# A minibinder against a bacterial thioesterase domain-containing protein

The target, a bacterial thioesterase domain-containing protein: MADDPTPDSPFPLASGTSLDQTLGIQYVEVSGDRVVATMPVGPRVHQPMGVLHGGASVVLAESVASVGATSAALPEKVAMGMEINANHLRSVREGLLRATATPLHNGRTTAVWEVRIEDERERLVCVSRVTLALVAADKR

The starting minibinder, 65 residues long: RKAKIEIFQTEEEFRKKIDELGATFVETIYKAPGSFLSKLVTKDGRLVFFMGTNGQYILIVYDKN

Backbone model:
Amino acid sequence: MADDPTPDSPFPLASGTSLDQTLGIQYVEVSGDRVVATMPVGPRVHQPMGVLHGGASVVLAESVASVGATSAALPEKVAMGMEINANHLRSVREGLLRATATPLHNGRTTAVWEVRIEDERERLVCVSRVTLALVAADKR
Amino acid sequence: RKAKIEIFQTEEEFRKKIDELGATFVETIYKAPGSFLSKLVTKDGRLVFFMGTNGQYILIVYDKN
């Protein structure tokens, strides 16, 4: 089926709100061997004590790793997350986080990416490893 | 397979680039609320992938063989 965007329905073709959008994630750099994105820390992503919820860091890590692995696997394949682990190393109450994703492995069926999330002073807030399955990009 | 990747902040800038490349839509690889990945091809046969999230447009252009 043709998926043709029209003038009164702006690009992108998808409607609704993504989790990235909900958390304010913004991509700064994208390539098959490096992805950088930011995420603001405020009430939207606080845990009850008023600091960054570790789960929000995990969303950020998953998002940047997925974009990176897909960018590396195209045109043949796209990435879907399989596993993520994270170590939360520093509390943050406010400001902008910066996530940098780089590959540890870009294989035929599996990719593994490391994500480092830093605060505005470049201190490590979270480190994560993401395993992604690489699946065919075409529809059958 | 070399790819050039650019990020656009507005739909206007993105559509201008698509027009410059002469790219035509082939198919949507996936879409979900607020995100998508689409495949296009230029007149001269280059593959283009177009990935969108709210407010940002990521264009991936492959060189010709």
């Amino acid at each position: 089926m043709a998926d043709d965007p029209t003038p009164d329905s702006p690009f992108p073709l998808a409607s609704g709100t993504s989790l990235d959008q909900t958390l304010g994630i913004q991509y700064v750099e994208v390539s098959g061997d490096r992805v950088v994105a930011t995420m603001p820390v405020g009430p939207r992503v606080h845990q009850p004590m008023g600091v960054l919820h570790g789960g929000a860091s995990v969303v950020l890590a998953e998002s940047v790793a997925s974009v990176g692995a897909t960018s590396a696997a195209l045109p043949e394949k796209v990435a879907m997350g399989m596993e993520i682990n994270a170590n939360h190393l520093r509390s943050v109450r406010e400001g902008l986080l910066r996530a940098t994703a780089t590959p540890l492995h870009n294989g035929r069926t599996t990719a593994v990416w490391e994500v480092r999330i830093e605060d505005e002073r470049e201190r490590l807030v979270c480190v994560s490893r993401v395993t992604l399955a690489l699946v065919a990009a075409d529809k059958r | 397979r070399k790819a050039k990747i650019e990020i656009f902040q507005t739909e206007e800038e993105f559509r201008k680039k698509i027009d410059e490349l002469g790219a035509t839509f082939v198919e949507t690889i996936y879409k979900a609320p607020g995100s998508f990945l689409s495949k296009l091809v230029t007149k001269d046969g280059r593959l283009v992938f177009f990935m969108g999230t709210n407010g940002q447009y990521i264009l991936i252009v492959y060189d010709k063989n």

The binder lays its sheet across the target's Q26–S31 strand and a hydrophobic patch at V67, L74 and P75, while its helix meets F11 in the target's N-terminal loop. All structures and outcomes here are computed predictions, not measurements. Each trial mutates the binder and is compared with the baseline, the best design so far.

## The sheet and its loops

Trial 1 changes I to M at position 5, P to K at 33 and M to Y at 51. By the model's reckoning, the variant binds about as well as the start, which remains the baseline. M5 keeps target V30 and S31, K33 stays peripheral, and Y51 adds target T70 to V67. New hydrogen bonds to target I25 and Q26 bring no net benefit.

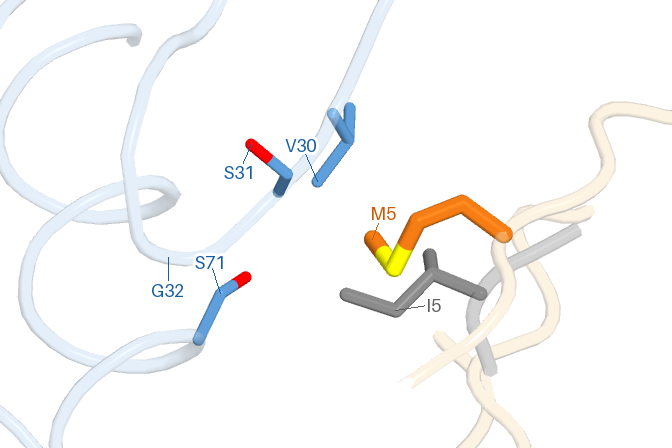
I to M at position 5 beside target V30 and S31, with the old side chain gray, the new one orange and target residues blue. Here and below, any dashes link polar atoms that lie close in one sampled model; the description keeps to bonds found in a majority of the models.

Trial 2 changes F to A at position 14, F to D at 25, L to K at 37 and Y to F at 62. Predicted binding deteriorates. F14 had covered target F11, and L37 and Y62 had met target L74. The variant cannot be placed reliably, so lost hydrophobic surface is only a plausible cause.

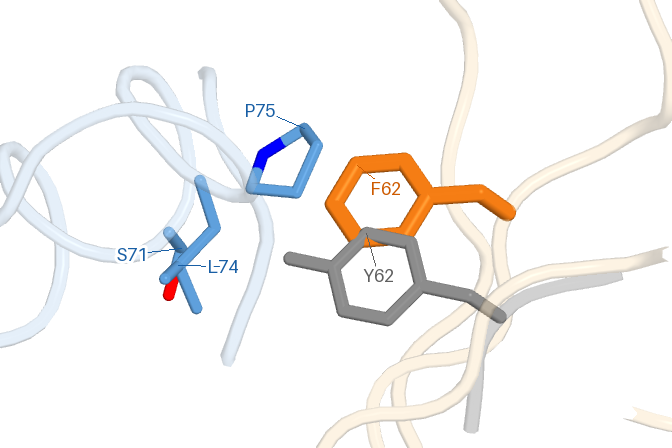
Y to F at position 62, near target S71, L74 and P75.

Trial 3 changes N to S at position 54. With this mutation, the binder is expected to bind far better. N54 hydrogen-bonded to target Q21; S54 instead bonds to the backbone of target I25 and nestles against D20 and Y27. Binder T53 also reaches target Y27. The shorter polar side chain apparently lets this loop settle against the start of the target strand. This becomes the baseline.

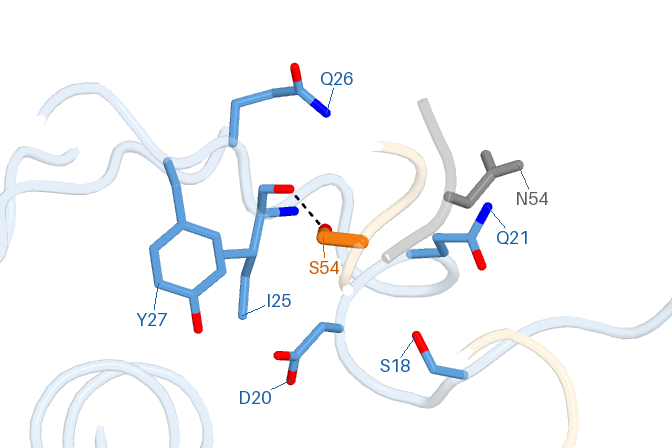
N to S at position 54, among target D20, Q21, I25 and Y27.

Trial 4 changes E to I at position 27, P to A at 33 and I to N at 58. Predicted affinity is greatly reduced, and no dependable pose emerges. E27 and P33 only skimmed the target, whereas I58 lay against target V30, making the polar N58 the likeliest culprit, though it is not tested alone.

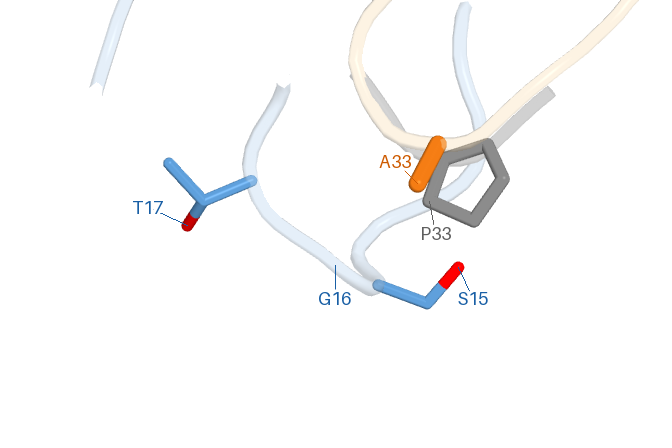
P to A at position 33, beside target S15, G16 and T17.

## The backbone of target Y27

Trial 5 changes Q to L at position 56. The model rates this a far weaker binder. Q56 lay along target Q26 and Y27 and hydrogen-bonded to the Y27 backbone. The variant's placement is uncertain, but a leucine side chain has no way to make such a bond.

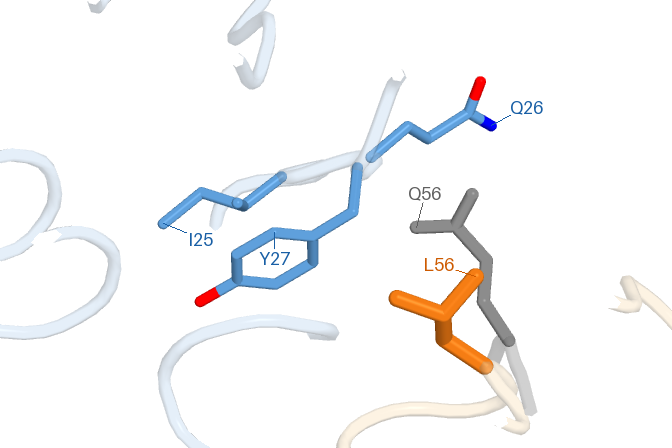
Q to L at position 56, beside target I25, Q26 and Y27.

Trial 6 changes Q to H at position 56. Computed binding deteriorates sharply. H56 keeps target Q26 but loses Y27, hydrogen bond included, and binder I7 loses target V28. Polarity alone seems insufficient: the site probably needs the reach and geometry of glutamine's amide.

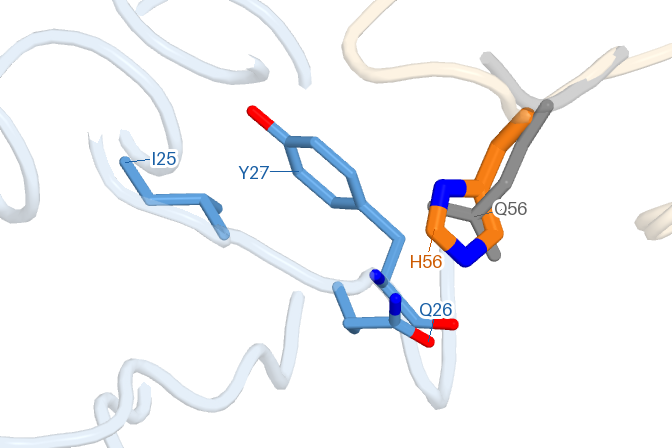
Q to H at position 56, beside target I25, Q26 and Y27.

## From target F11 to the V30 strand

Trial 7 changes F to Y at position 50. With this mutation, the binder is predicted to bind about equally well, and the baseline stands. Y50 gives up target F11 and only brushes P12, while binder L37 firms up against target L74, perhaps compensating.

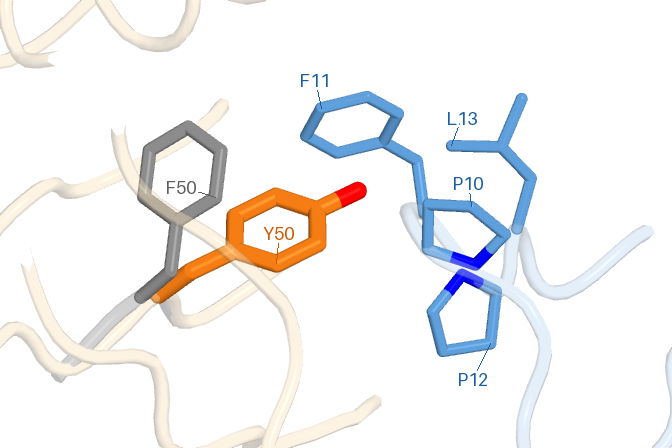
F to Y at position 50, beside target P10 to L13.

Trial 8 changes L to F at position 40, F to Y at 50 and S to Y at 54. Modelled affinity is much reduced, with no trustworthy pose. Y50 was tolerated alone, which points toward the other mutations. Tyrosine may not fit where S54 tucked against target D20 and Y27, although enlarging L40, which had no steady target contact, could also hurt.

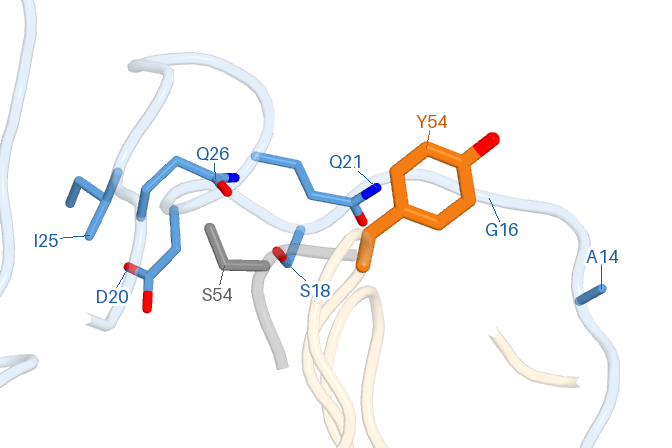
S to Y at position 54, laid onto the earlier design's pose near target D20, Q21 and I25.

Trial 9 changes I to Q at position 7, F to Y at 25, I to V at 29 and S to L at 38. By the model's reckoning, this binder is far weaker. I7 spanned target Y27 through V30; Q7 offers only a hydrogen bond to the Y27 backbone. Y25 loosens from target P10, which L38 just grazes, V29 keeps target A137, and binder F50 loses target F11. The new bond probably cannot repay so much lost packing.

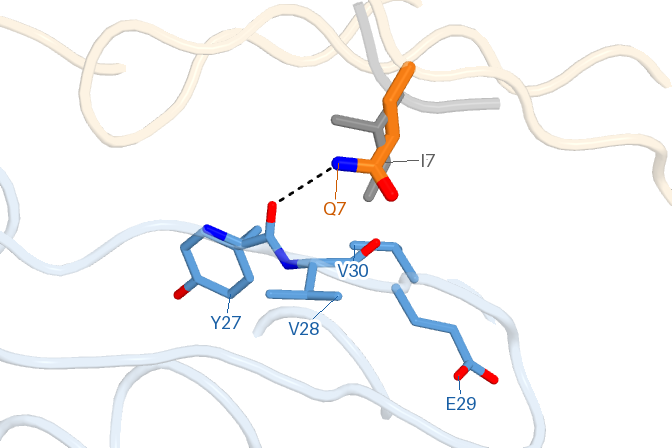
I to Q at position 7, along target Y27 to V30.

Trial 10 changes I to N at position 5, I to F at 7 and M to I at 51. Predicted binding deteriorates severely. F7 retains the strand contacts, but N5 loses target S31 while bonding to the V30 backbone, and I51 leaves target V67. Binder S54 loses target Y27, and binder Y62 leaves target P75 and shifts its hydrogen bond from L74 to S71. The disturbance is too widespread to pin on one mutation.

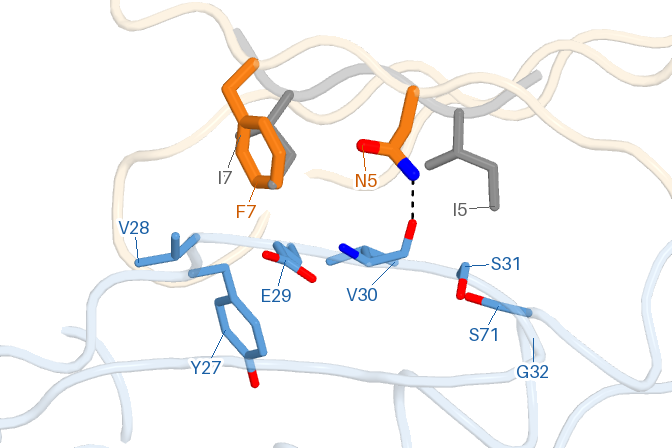
I to F at position 7 and I to N at position 5, along target Y27 to G32.

## The target's N-terminal loop

Trial 11 changes T to Y at position 28, K to R at 31 and S to M at 38. The binder is expected to bind about equally well, so these are not kept. Y28 meets target P7 and bonds to the P10 backbone, R31 bonds to the target's P12 backbone, and M38 rests on target P10. Ordering a flexible loop may cost as much as these contacts return.

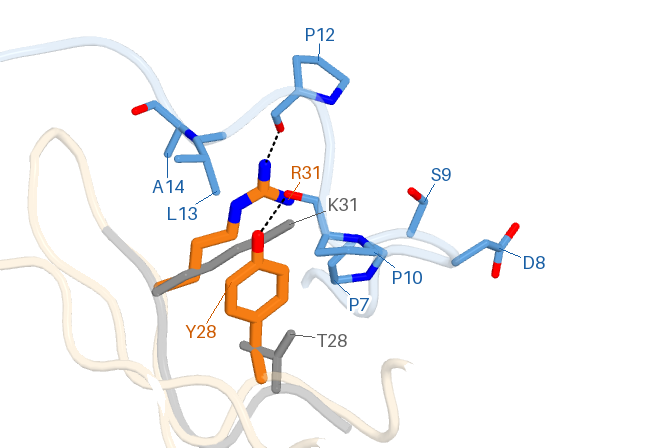
T to Y at position 28 and K to R at position 31, beside target P7, P10 and P12.

Trial 12 changes I to H at position 5, F to K at 25, S to N at 38 and Q to I at 56. Computed affinity is greatly reduced. H5 keeps target V30 and S31 and N38 is marginal, but K25 abandons target P10. I56 touches target Q26 and Y27 without the backbone hydrogen bond, and binder S54 loses target Y27. That fits the other replacements of Q56, although K25 may contribute.

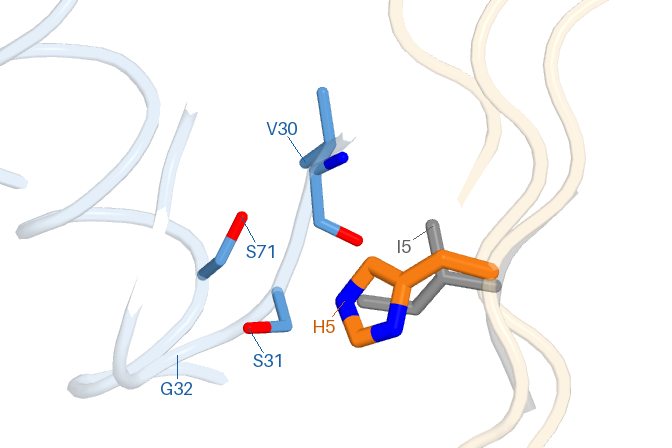
I to H at position 5, beside target V30 and S31.

## The patch around target L74

Trial 13 changes L to F at position 37. The model makes this a weaker binder. The ring engages target T70, L74 and V78, which leucine only grazes in the baseline, but binder M51 loses target V67. The extra bulk may prop the sheet away from the target helix.

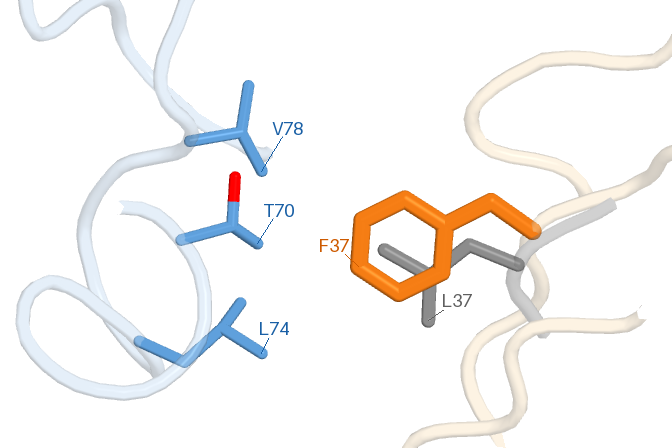
L to F at position 37, beside target T70, L74 and V78.

Trial 14 changes T to W at position 28, F to V at 49 and I to L at 60. Binding is predicted to deteriorate. W28 gains target P12 and L60 closes on target S71 and L74, but V49 keeps only target L74 where F49 also covered P75. Uncovering that proline may outweigh the gains.

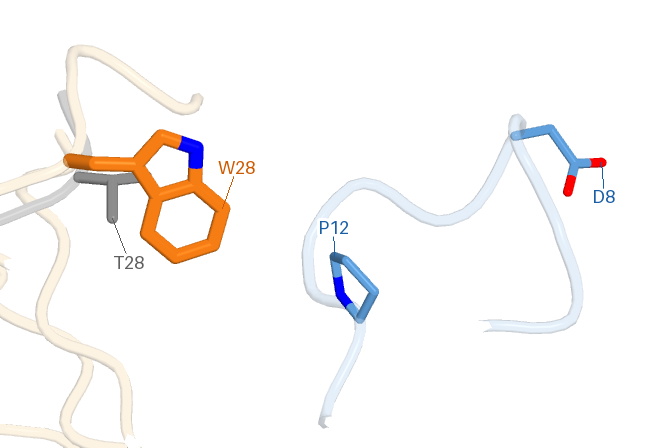
T to W at position 28, near target D8 and P12.

## The surfaces facing target F11 and P75

Trial 15 changes F to S at position 14, F to I at 36 and I to L at 58. With these mutations, the binder is expected to bind better, and it becomes the baseline. S14 lets go of target F11, I36 picks up target L13, L58 keeps target V30, and binder K31 reaches target A14. Removing bulky rings may give the target loop room to settle, but no mutation is isolated.

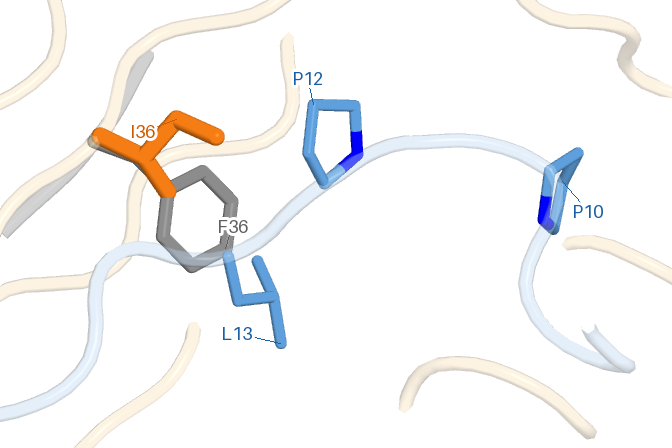
F to I at position 36, beside target P10, P12 and L13.

Trial 16 changes S to A at position 14, F to L at 50, L back to I at 58 and Y to F at 62. Predicted affinity is improved, and all are carried forward. A14 regains target F11, and L50 spans target P10 and F11. Binder S38 now bonds to the target's P10 backbone and binder F25 meets target D8, while the contacts with target L13 and A14 lapse. I58 holds target V30, and F62 covers target L74 and P75 without tyrosine's backbone hydrogen bond. A snugger fit around the target's P10 and F11 is a reasonable explanation.

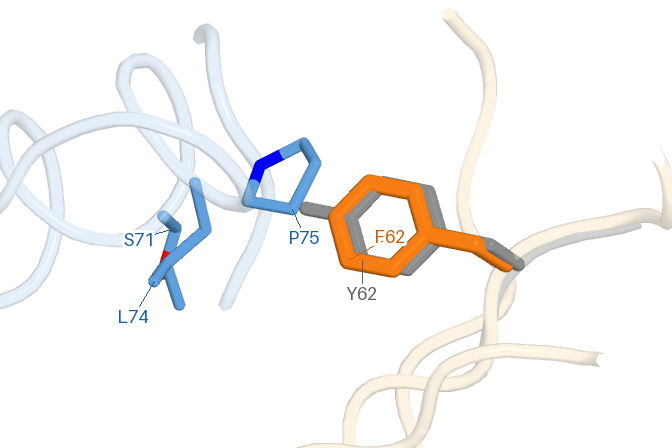
Y to F at position 62, near target S71, L74 and P75.

Trial 17 changes E to I at position 11, F to Y at 49, L to K at 50 and I to V at 60. By the model's reckoning, the variant is a far weaker binder. Y49 keeps target L74 and P75 and V60 stays marginal, but the pose shifts. K50 forms a salt bridge with target D4 and bonds to the P5 backbone, while binder positions 11, 14, 15, 18 and 50 all lose target F11. Binder E27 also nears the like-charged target D138. Most likely, a charge in the hydrophobic pocket displaces F11.

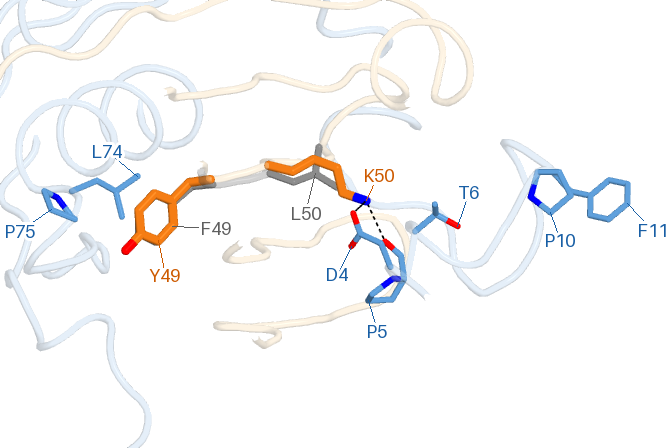
L to K at position 50 and F to Y at position 49, with target D4, P5, F11, L74 and P75.

## The whole interface

The best design comes from trial 16 and is predicted to bind far better than the start. It carries A14, I36, L50, S54 and F62. Since A14 and F62 also appeared in trial 2, the charged D25 or K37 probably caused that loss, although the background differed.

Its sequence: RKAKIEIFQTEEEARKKIDELGATFVETIYKAPGSILSKLVTKDGRLVFLMGTSGQYILIVFDKN

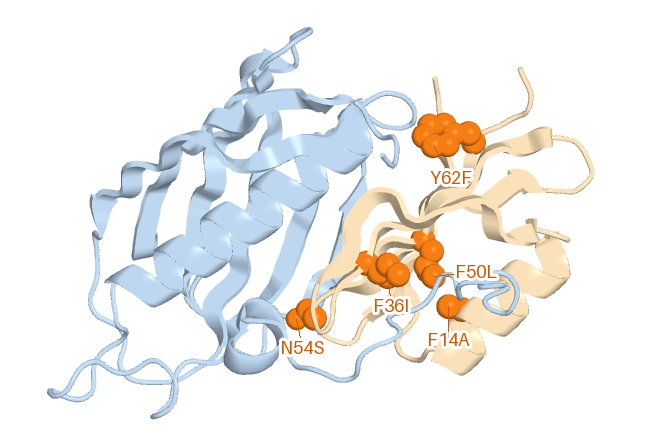
The final complex, with the target pale blue, the binder pale orange and side chains that differ from the start as orange spheres.

Along the target strand, the predictions favor precise polar groups: a small serine at binder position 54 for the target's I25 backbone, and glutamine at 56 for its Y27 backbone. These preferences rest on single mutations and are the firmest. Beside them, isoleucines at binder positions 5, 7 and 58 enclose target V30.

Elsewhere, mostly on the evidence of combined mutations, they favor hydrophobic side chains of the right size. Target P10 and F11 suit a pocket with a small residue at binder position 14 and aliphatic ones at 36 and 50, with F25 alongside. Target L74 and P75 suit aromatic rings at binder positions 49 and 62, with leucine at 37, while binder position 51 needs the reach of methionine or tyrosine to meet target V67. The predictions argue against replacing Q56, adding bulk at 37 or 54, and putting polar or charged groups at 7 and 58 or a charge at 50. Extra contacts at the rim do not by themselves improve predicted binding.